The target is a YCII-related domain-containing protein from Cyanobacteriota, possibly a single domain of it: MGQHLFVKLEYGIVPKSVFDQYVPAHVAYVRNLQSEGRRVESGYWFERGGGMMIFEAASRAEAQIIVENDPLVLNGCVRYELKEWCLVNPKSEQPDMHGTRYAASQEQSS

The starting design is a 65-residue minibinder: SKMTEEEQRKEEVEMAKNKLKRLKKMKKKLLEMLKTGKDPEFIERQLKSVEKRIAETIEYLKENE

Here is the predicted structure of the unmutated complex.
Amino acid sequence: MGQHLFVKLEYGIVPKSVFDQYVPAHVAYVRNLQSEGRRVESGYWFERGGGMMIFEAASRAEAQIIVENDPLVLNGCVRYELKEWCLVNPKSEQPDMHGTRYAASQEQSS
Amino acid sequence: SKMTEEEQRKEEVEMAKNKLKRLKKMKKKLLEMLKTGKDPEFIERQLKSVEKRIAETIEYLKENE
Repeated sequence: MGQHLFVKLEYGIVPKSVFDQYVPAHVAYVRNLQSEGRRVESGYWFERGGGMMIFEAASRAEAQIIVENDPLVLNGCVRYELKEWCLVNPKSEQPDMHGTRYAASQEQSS
Repeated sequence: SKMTEEEQRKEEVEMAKNKLKRLKKMKKKLLEMLKTGKDPEFIERQLKSVEKRIAETIEYLKENE
């Protein structure tokens, strides 16, 4: 708790039949992380070819281990990018300051 | 699929060989992280998981290579 947020952006690099073979192991891995008290969510894009896992970790080194130990990564089913996600409007902070940052971010996104 | 059973086996074996390389690299990294003293319970759990997966992958390769 009180840890940093990380995002694994992943792109499938094997046929769906191979990818699907490892999905149950990936789900079990996510469940195991959650059972240890870690906030983790994993999902896939509506369009084909990828997904994302969002999770808490104490450091980038720990986050790197978490993503490399993912069965989808271990079995070569995906390529991935690992990024730390810094929230614009963190919980329990004053909204007005974060609202201003939201406006600036939207103008820069393109 | 147009692939033969032998071609499928060769691809699965190649994937398993690559998986083993990744697992060994992961083990080395976890051992290095263990030296830092940070989050040893997490690191030890990951090491146990990695060792189990290494053993399973070696057994698979013995049976299928």

The site is mostly helical, mixing nonpolar target residues such as Ile65, Ile66 and Leu74 with polar ones such as Glu36, Arg38, Asn69 and Asn75. The binder meets it with two helices and their connecting loop. All structures and outcomes here are a prediction model's presumably reasonable estimates, not measurements. Each round alters the best design so far, called the reference.

## Round 1: M15F and Q46E

Binder Met15, in the first helix, rests against target Val18 and Tyr22, while binder Gln46, in the second, hydrogen-bonds to target Asn69. The calculation strongly disfavors replacing both, and finds no reliable binding pose. A bulky ring or the loss of an amide donor could be responsible.

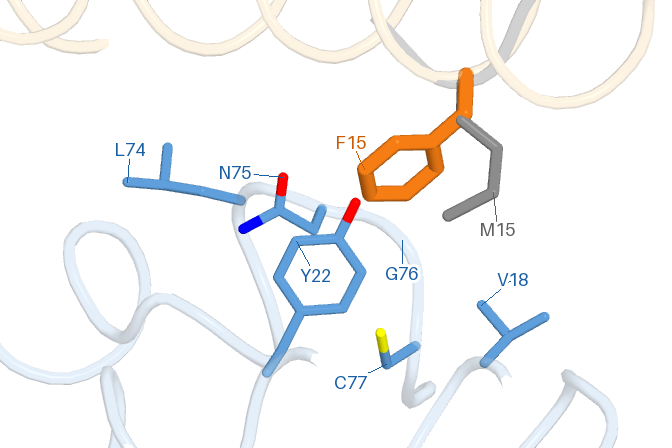
M15F laid onto the earlier pose, with the old side chain gray, the new one orange, and target residues including Val18 and Tyr22 blue. Throughout, dashed lines are the polar contacts of just the one model drawn; a bond that most other predictions lack is treated as absent in the text.

## Round 2: K19V

Lys19, in the binder's first helix, lies against target Asn75 and hydrogen-bonds to it. Valine is disfavored, and the binder's placement becomes uncertain. This short side chain probably lacks the reach and polarity that suit the target amide.

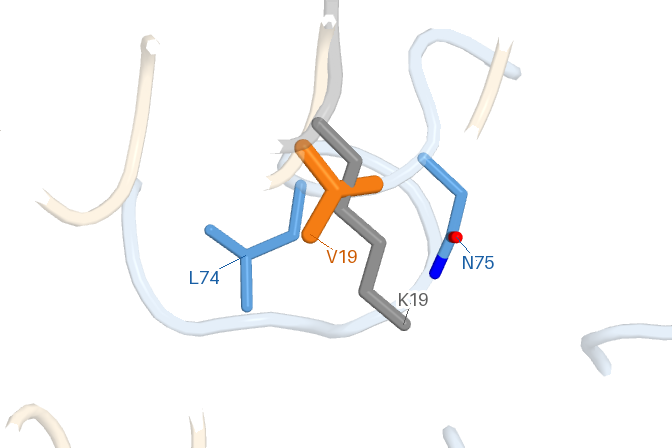
K19V beside target Leu74 and Asn75.

## Round 3: L30I and K38I

Binder Leu30, in the first helix, contacts target Ile65; Lys38, in the binder's loop, has no steady partner. The pair is favored by the calculation and enters the reference.

Binder Ile30 keeps the contact, and Ile38 grazes target Ala58. Binder Lys29 and Asp39 gain salt bridges to target Glu68 and Arg38, respectively, and binder Met33 reaches target Glu62. Binder Lys29 and Phe42 leave target Ile65. Better charge pairing may explain the gain, though neither change can be credited alone.

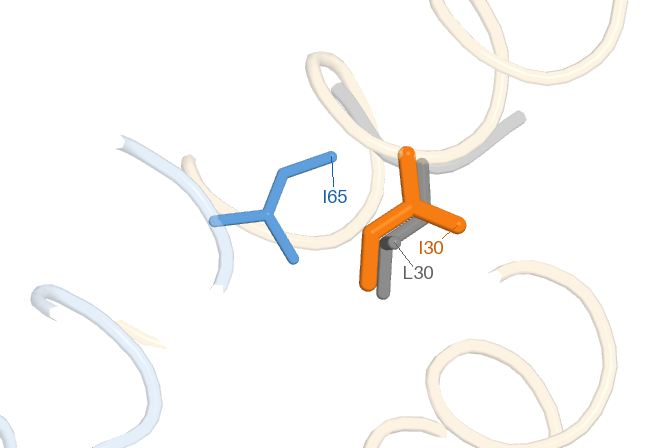
L30I beside target Ile65.

## Round 4: M15I and K19L

Binder Met15 covers target Val18 and Tyr22, and binder Lys19 meets target Asn75. The double change is strongly disfavored, with no dependable pose. Both new side chains are branched and may fit less readily than the long, flexible originals.

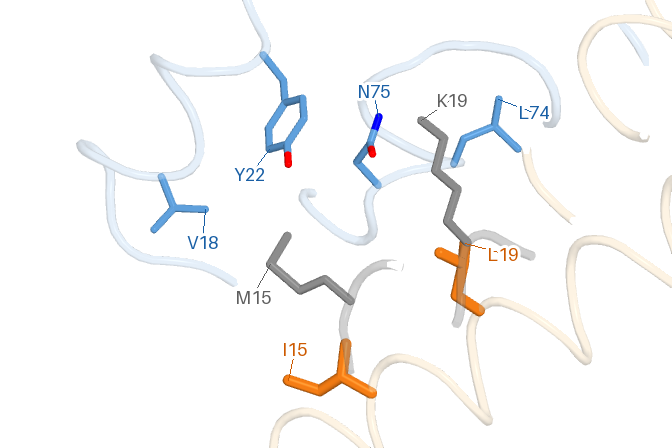
M15I and K19L with target Val18, Tyr22, Leu74 and Asn75.

## Round 5: F42I

Phe42, in the binder's second helix, sits among target Leu33, Arg38, Glu62 and Ile66. The calculation heavily disfavors isoleucine and cannot place the variant confidently. Hydrophobicity alone seems insufficient: a broad ring can probably span these residues where a smaller, branched group cannot.

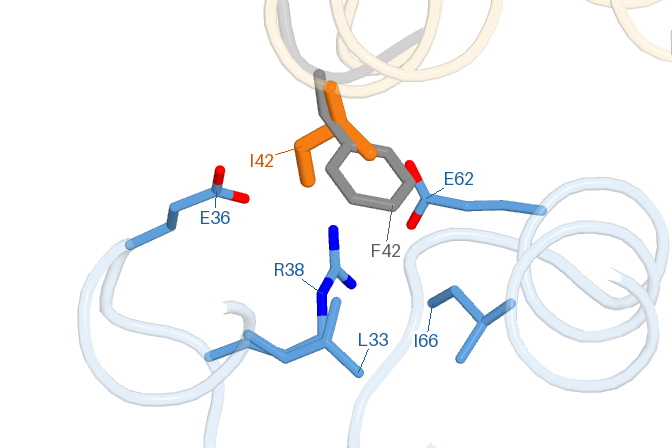
F42I laid onto the earlier pose, among target Leu33, Glu36, Arg38, Glu62 and Ile66.

## Round 6: R53N

From the second helix, binder Arg53 hydrogen-bonds to the backbone and side chain of target Asn69 and leans on target Leu74. Asparagine is strongly favored and is carried forward.

Binder Asn53 only brushes target Leu74, which binder Lys19 now contacts. The contacts do not readily explain so large a gain. Possibly the arginine's hydrogen bonds fail to repay the cost of ordering and desolvating a long, charged side chain.

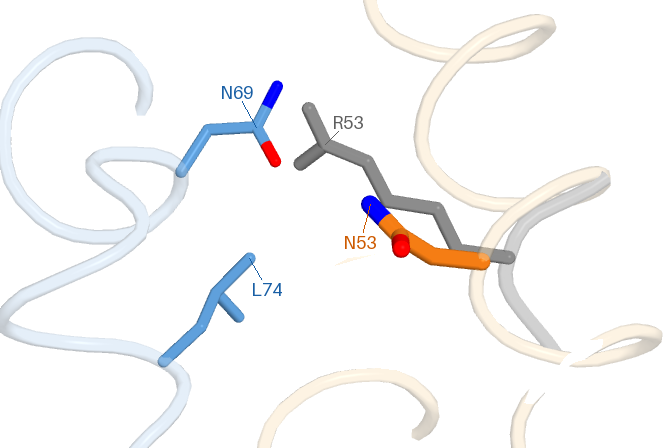
R53N near target Asn69 and Leu74.

## Round 7: R45N

Binder Arg45, in the second helix, lies along target Glu36 in a salt bridge. This change is disfavored by the calculation. Asparagine scarcely reaches the glutamate, and binder Lys19 loses target Leu74. The missing charge pair is the likely cost.

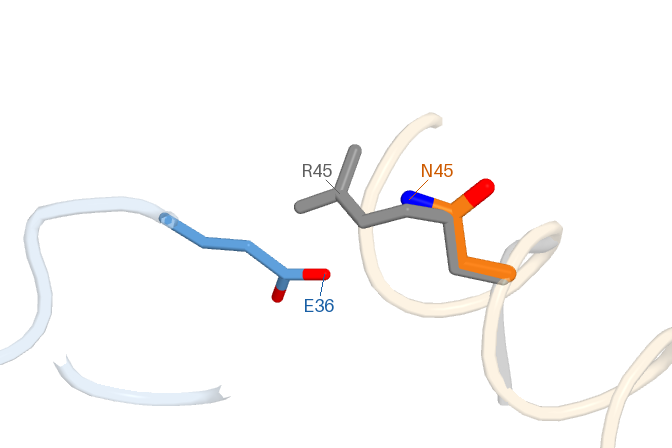
R45N opposite target Glu36.

## Round 8: Q46G

In the reference, binder Gln46 touches target Ile65 and hydrogen-bonds to target Asn69. Glycine is strongly disfavored, leaving no trustworthy pose. It removes the side chain behind both contacts and may also loosen the helix.

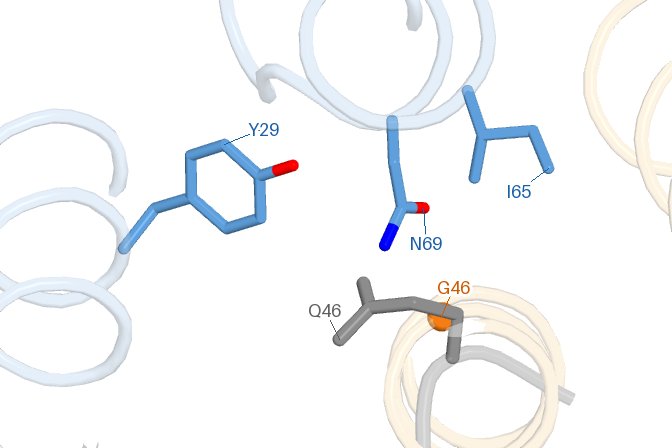
Q46G with target Tyr29, Ile65 and Asn69.

## Round 9: K19L and R22N

Binder Lys19 contacts target Leu74 and Asn75. One turn along, binder Arg22 rests on the same leucine and hydrogen-bonds to its backbone. Together the changes are heavily disfavored, and the pose is unresolved. Shortening both side chains plausibly removes polar anchors, but their shares cannot be separated.

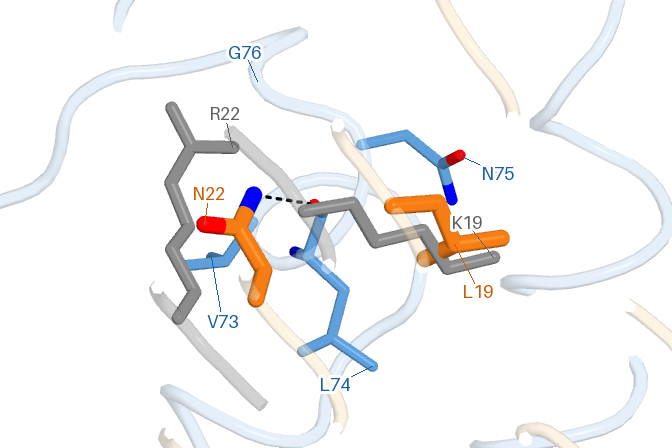
K19L and R22N beside target Val73, Leu74, Asn75 and Gly76.

## Round 10: K29Q

Binder Lys29, in the first helix, makes only glancing contact with target Gln64 and Ile65 in this reference. The calculation is indifferent to glutamine, so lysine stays. The new side chain skims target Ile65, and binder Lys19 loses target Leu74. A position so lightly engaged presumably accepts either long polar residue.

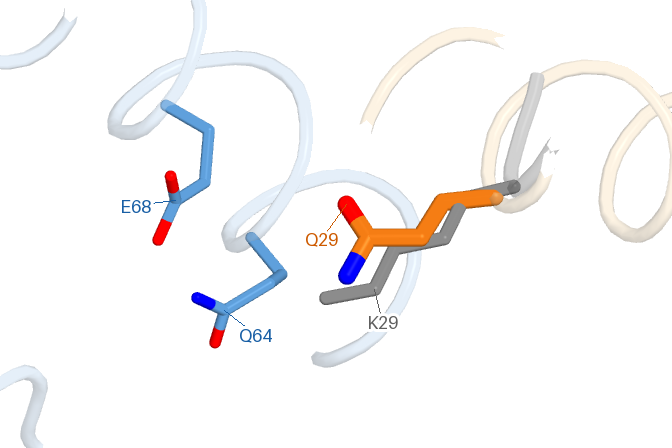
K29Q near target Gln64 and Glu68.

## Round 11: K19L

Here leucine alone replaces binder Lys19, which lies against target Leu74 and Asn75. It is strongly disfavored by the calculation. The new residue keeps target Leu74 but gives up Asn75, and binder Met26 loses target Leu74. As with valine, a nonpolar group appears unable to replace lysine's polar tip. This change might also account for much of the loss in rounds 4 and 9.

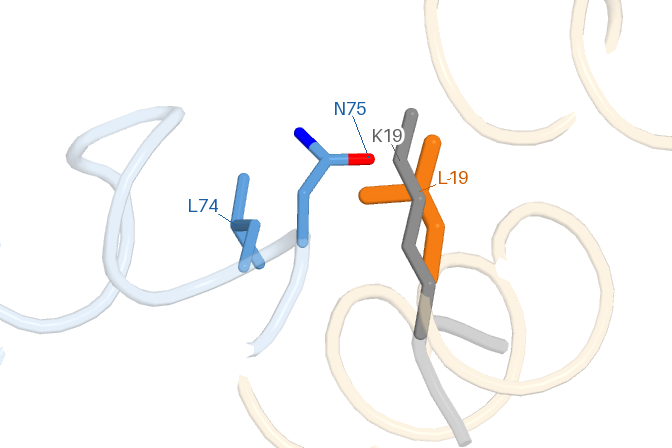
K19L beside target Leu74 and Asn75.

## Round 12: M33I and F42E

Binder Met33, late in the first helix, touches target Ala61, Glu62 and Ile65; binder Phe42 spans target Leu33, Arg38, Glu62 and Ile66. The calculation disfavors this pair by a wide margin.

The isoleucine retains only target Ala61, and the glutamate only target Arg38, with a new salt bridge. Binder Ile43 gains target Glu62 and binder Ser49 hydrogen-bonds to target Asn69, but the first helix loses contacts with target Val18, Leu74 and Asn75. The added polar bonds apparently cannot make up for the lost packing.

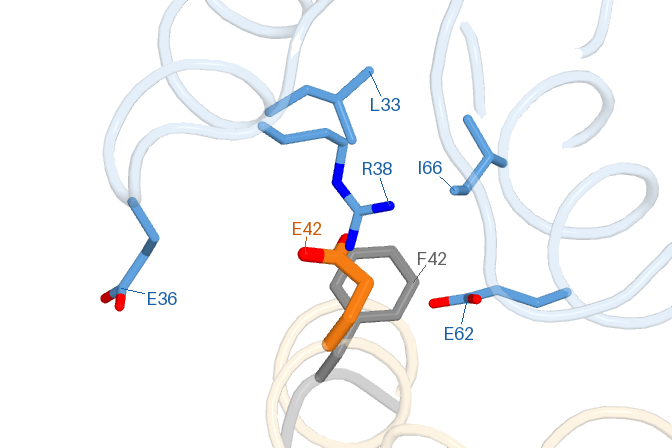
F42E among target Leu33, Glu36, Arg38, Glu62 and Ile66.

## Round 13: I30F

Binder Ile30 sits against target Ile65. Phenylalanine is strongly disfavored, and no convincing pose emerges. Since leucine and isoleucine both fit here, the ring is probably too large for the space.

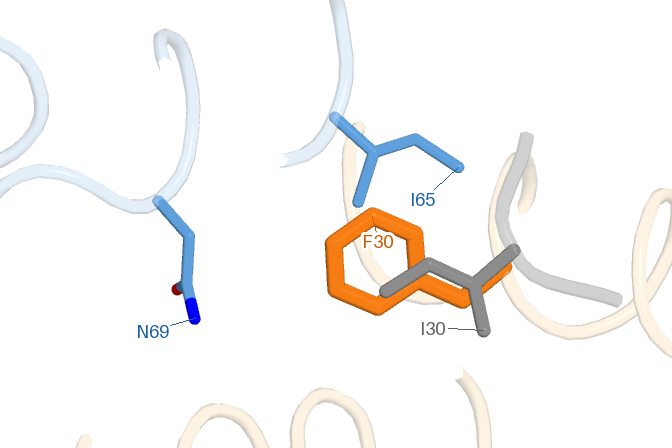
I30F near target Ile65 and Asn69.

## Round 14: K19G and M26R

Binder Lys19 meets target Leu74 and Asn75, while binder Met26, in the same helix, lies across target Glu68, Asn69 and Leu74. The combination is heavily disfavored and cannot be reliably positioned. Glycine may weaken the helix as it strips away contacts, and arginine may bury a charge; either could suffice.

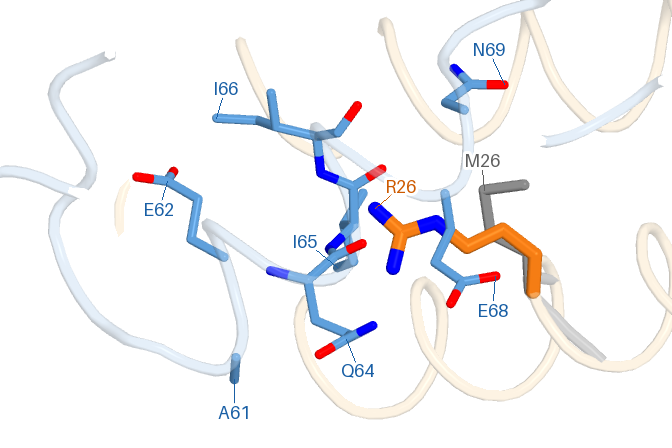
M26R laid onto the earlier pose, with target residues including Ile65, Glu68 and Asn69.

## Round 15: M26L

Binder Met26, touching target Glu68, Asn69 and Leu74, now changes alone. The calculation strongly favors leucine, and this variant becomes the reference.

Binder Leu26 trades target Leu74 for Ile65 and keeps its other partners. Binder Lys29 settles against target Glu68, while binder Met33 leaves target Ala61. Leucine suits a helix and is less flexible than methionine, so it may pack against this target helix at a lower cost in ordering.

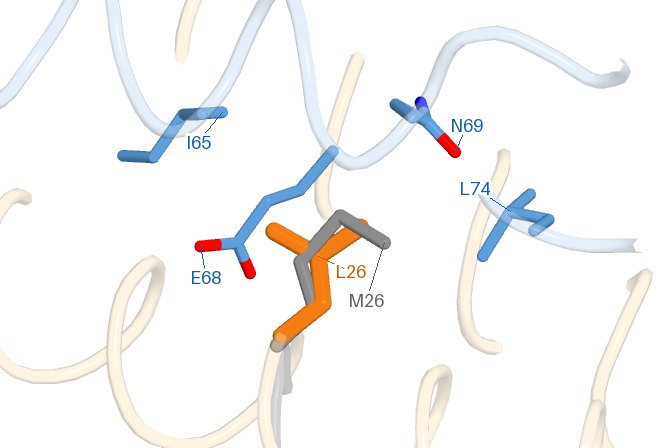
M26L with target Ile65, Glu68, Asn69 and Leu74.

## Round 16: R45N and N53F

Binder Arg45 pairs with target Glu36, and binder Asn53 just reaches target Leu74. These changes are disfavored. The ring lies on the target leucine, but binder Asn45 hardly meets the glutamate. The result resembles that of R45N alone, suggesting that the added nonpolar contact does not offset the lost salt bridge.

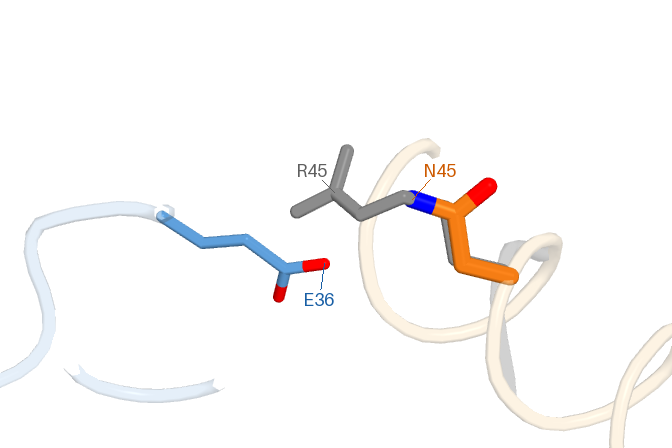
R45N beside target Glu36.

## Round 17: R45N and S49F

Binder Arg45 forms its salt bridge to target Glu36, and binder Ser49, a turn away, lightly touches target Asn69. The calculation disfavors the pair, so the reference stands. Binder Asn45 hydrogen-bonds to target Glu36, the ring rests on target Asn69, and binder Gln46 gains a hydrogen bond to target Tyr29. These additions seem worth less than the charge pair, although the effect of S49F alone is unknown.

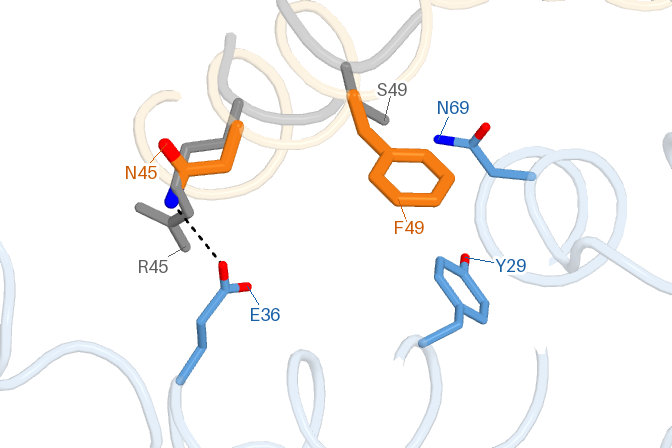
R45N and S49F with target Tyr29, Glu36 and Asn69.

## The resulting design

The best design carries M26L, L30I, K38I and R53N, and the calculation strongly favors it over the start, with a confidently predicted interface: SKMTEEEQRKEEVEMAKNKLKRLKKLKKKILEMLKTGIDPEFIERQLKSVEKNIAETIEYLKENE

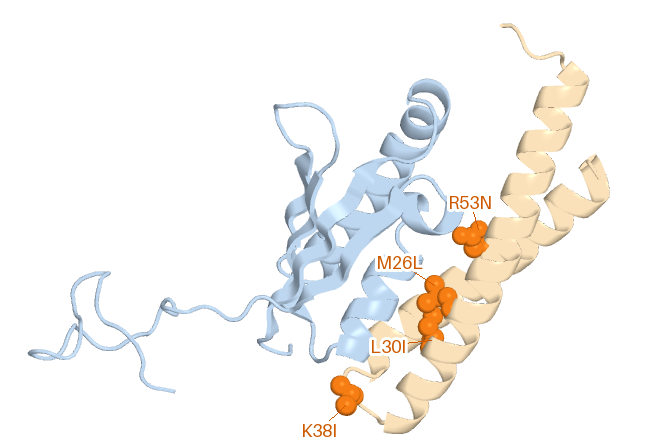
The final complex, with the target pale blue, the binder pale orange, and side chains that differ from the start as orange spheres.

The predictions favor a nonpolar center with closely matched shapes: binder Leu26, Ile30 and Met33 against target Ile65, and aromatic binder Phe42 across target Leu33, Arg38, Glu62 and Ile66. Further along, the design retains binder Met15 on target Val18 and Tyr22, and binder Arg22 and Leu23 on target Leu74, though none of these three is tested alone.

Around this packing, the predictions favor long polar side chains: binder Lys19 for target Asn75, binder Gln46 for target Asn69, and positively charged binder Arg45 for target Glu36. Binder position 53 fares better with asparagine than arginine, and position 29 tolerates glutamine. In the binder, they argue against nonpolar residues at 19, an aromatic ring at 30, a smaller side chain at 42, a short neutral one at 45, and glycine at 46.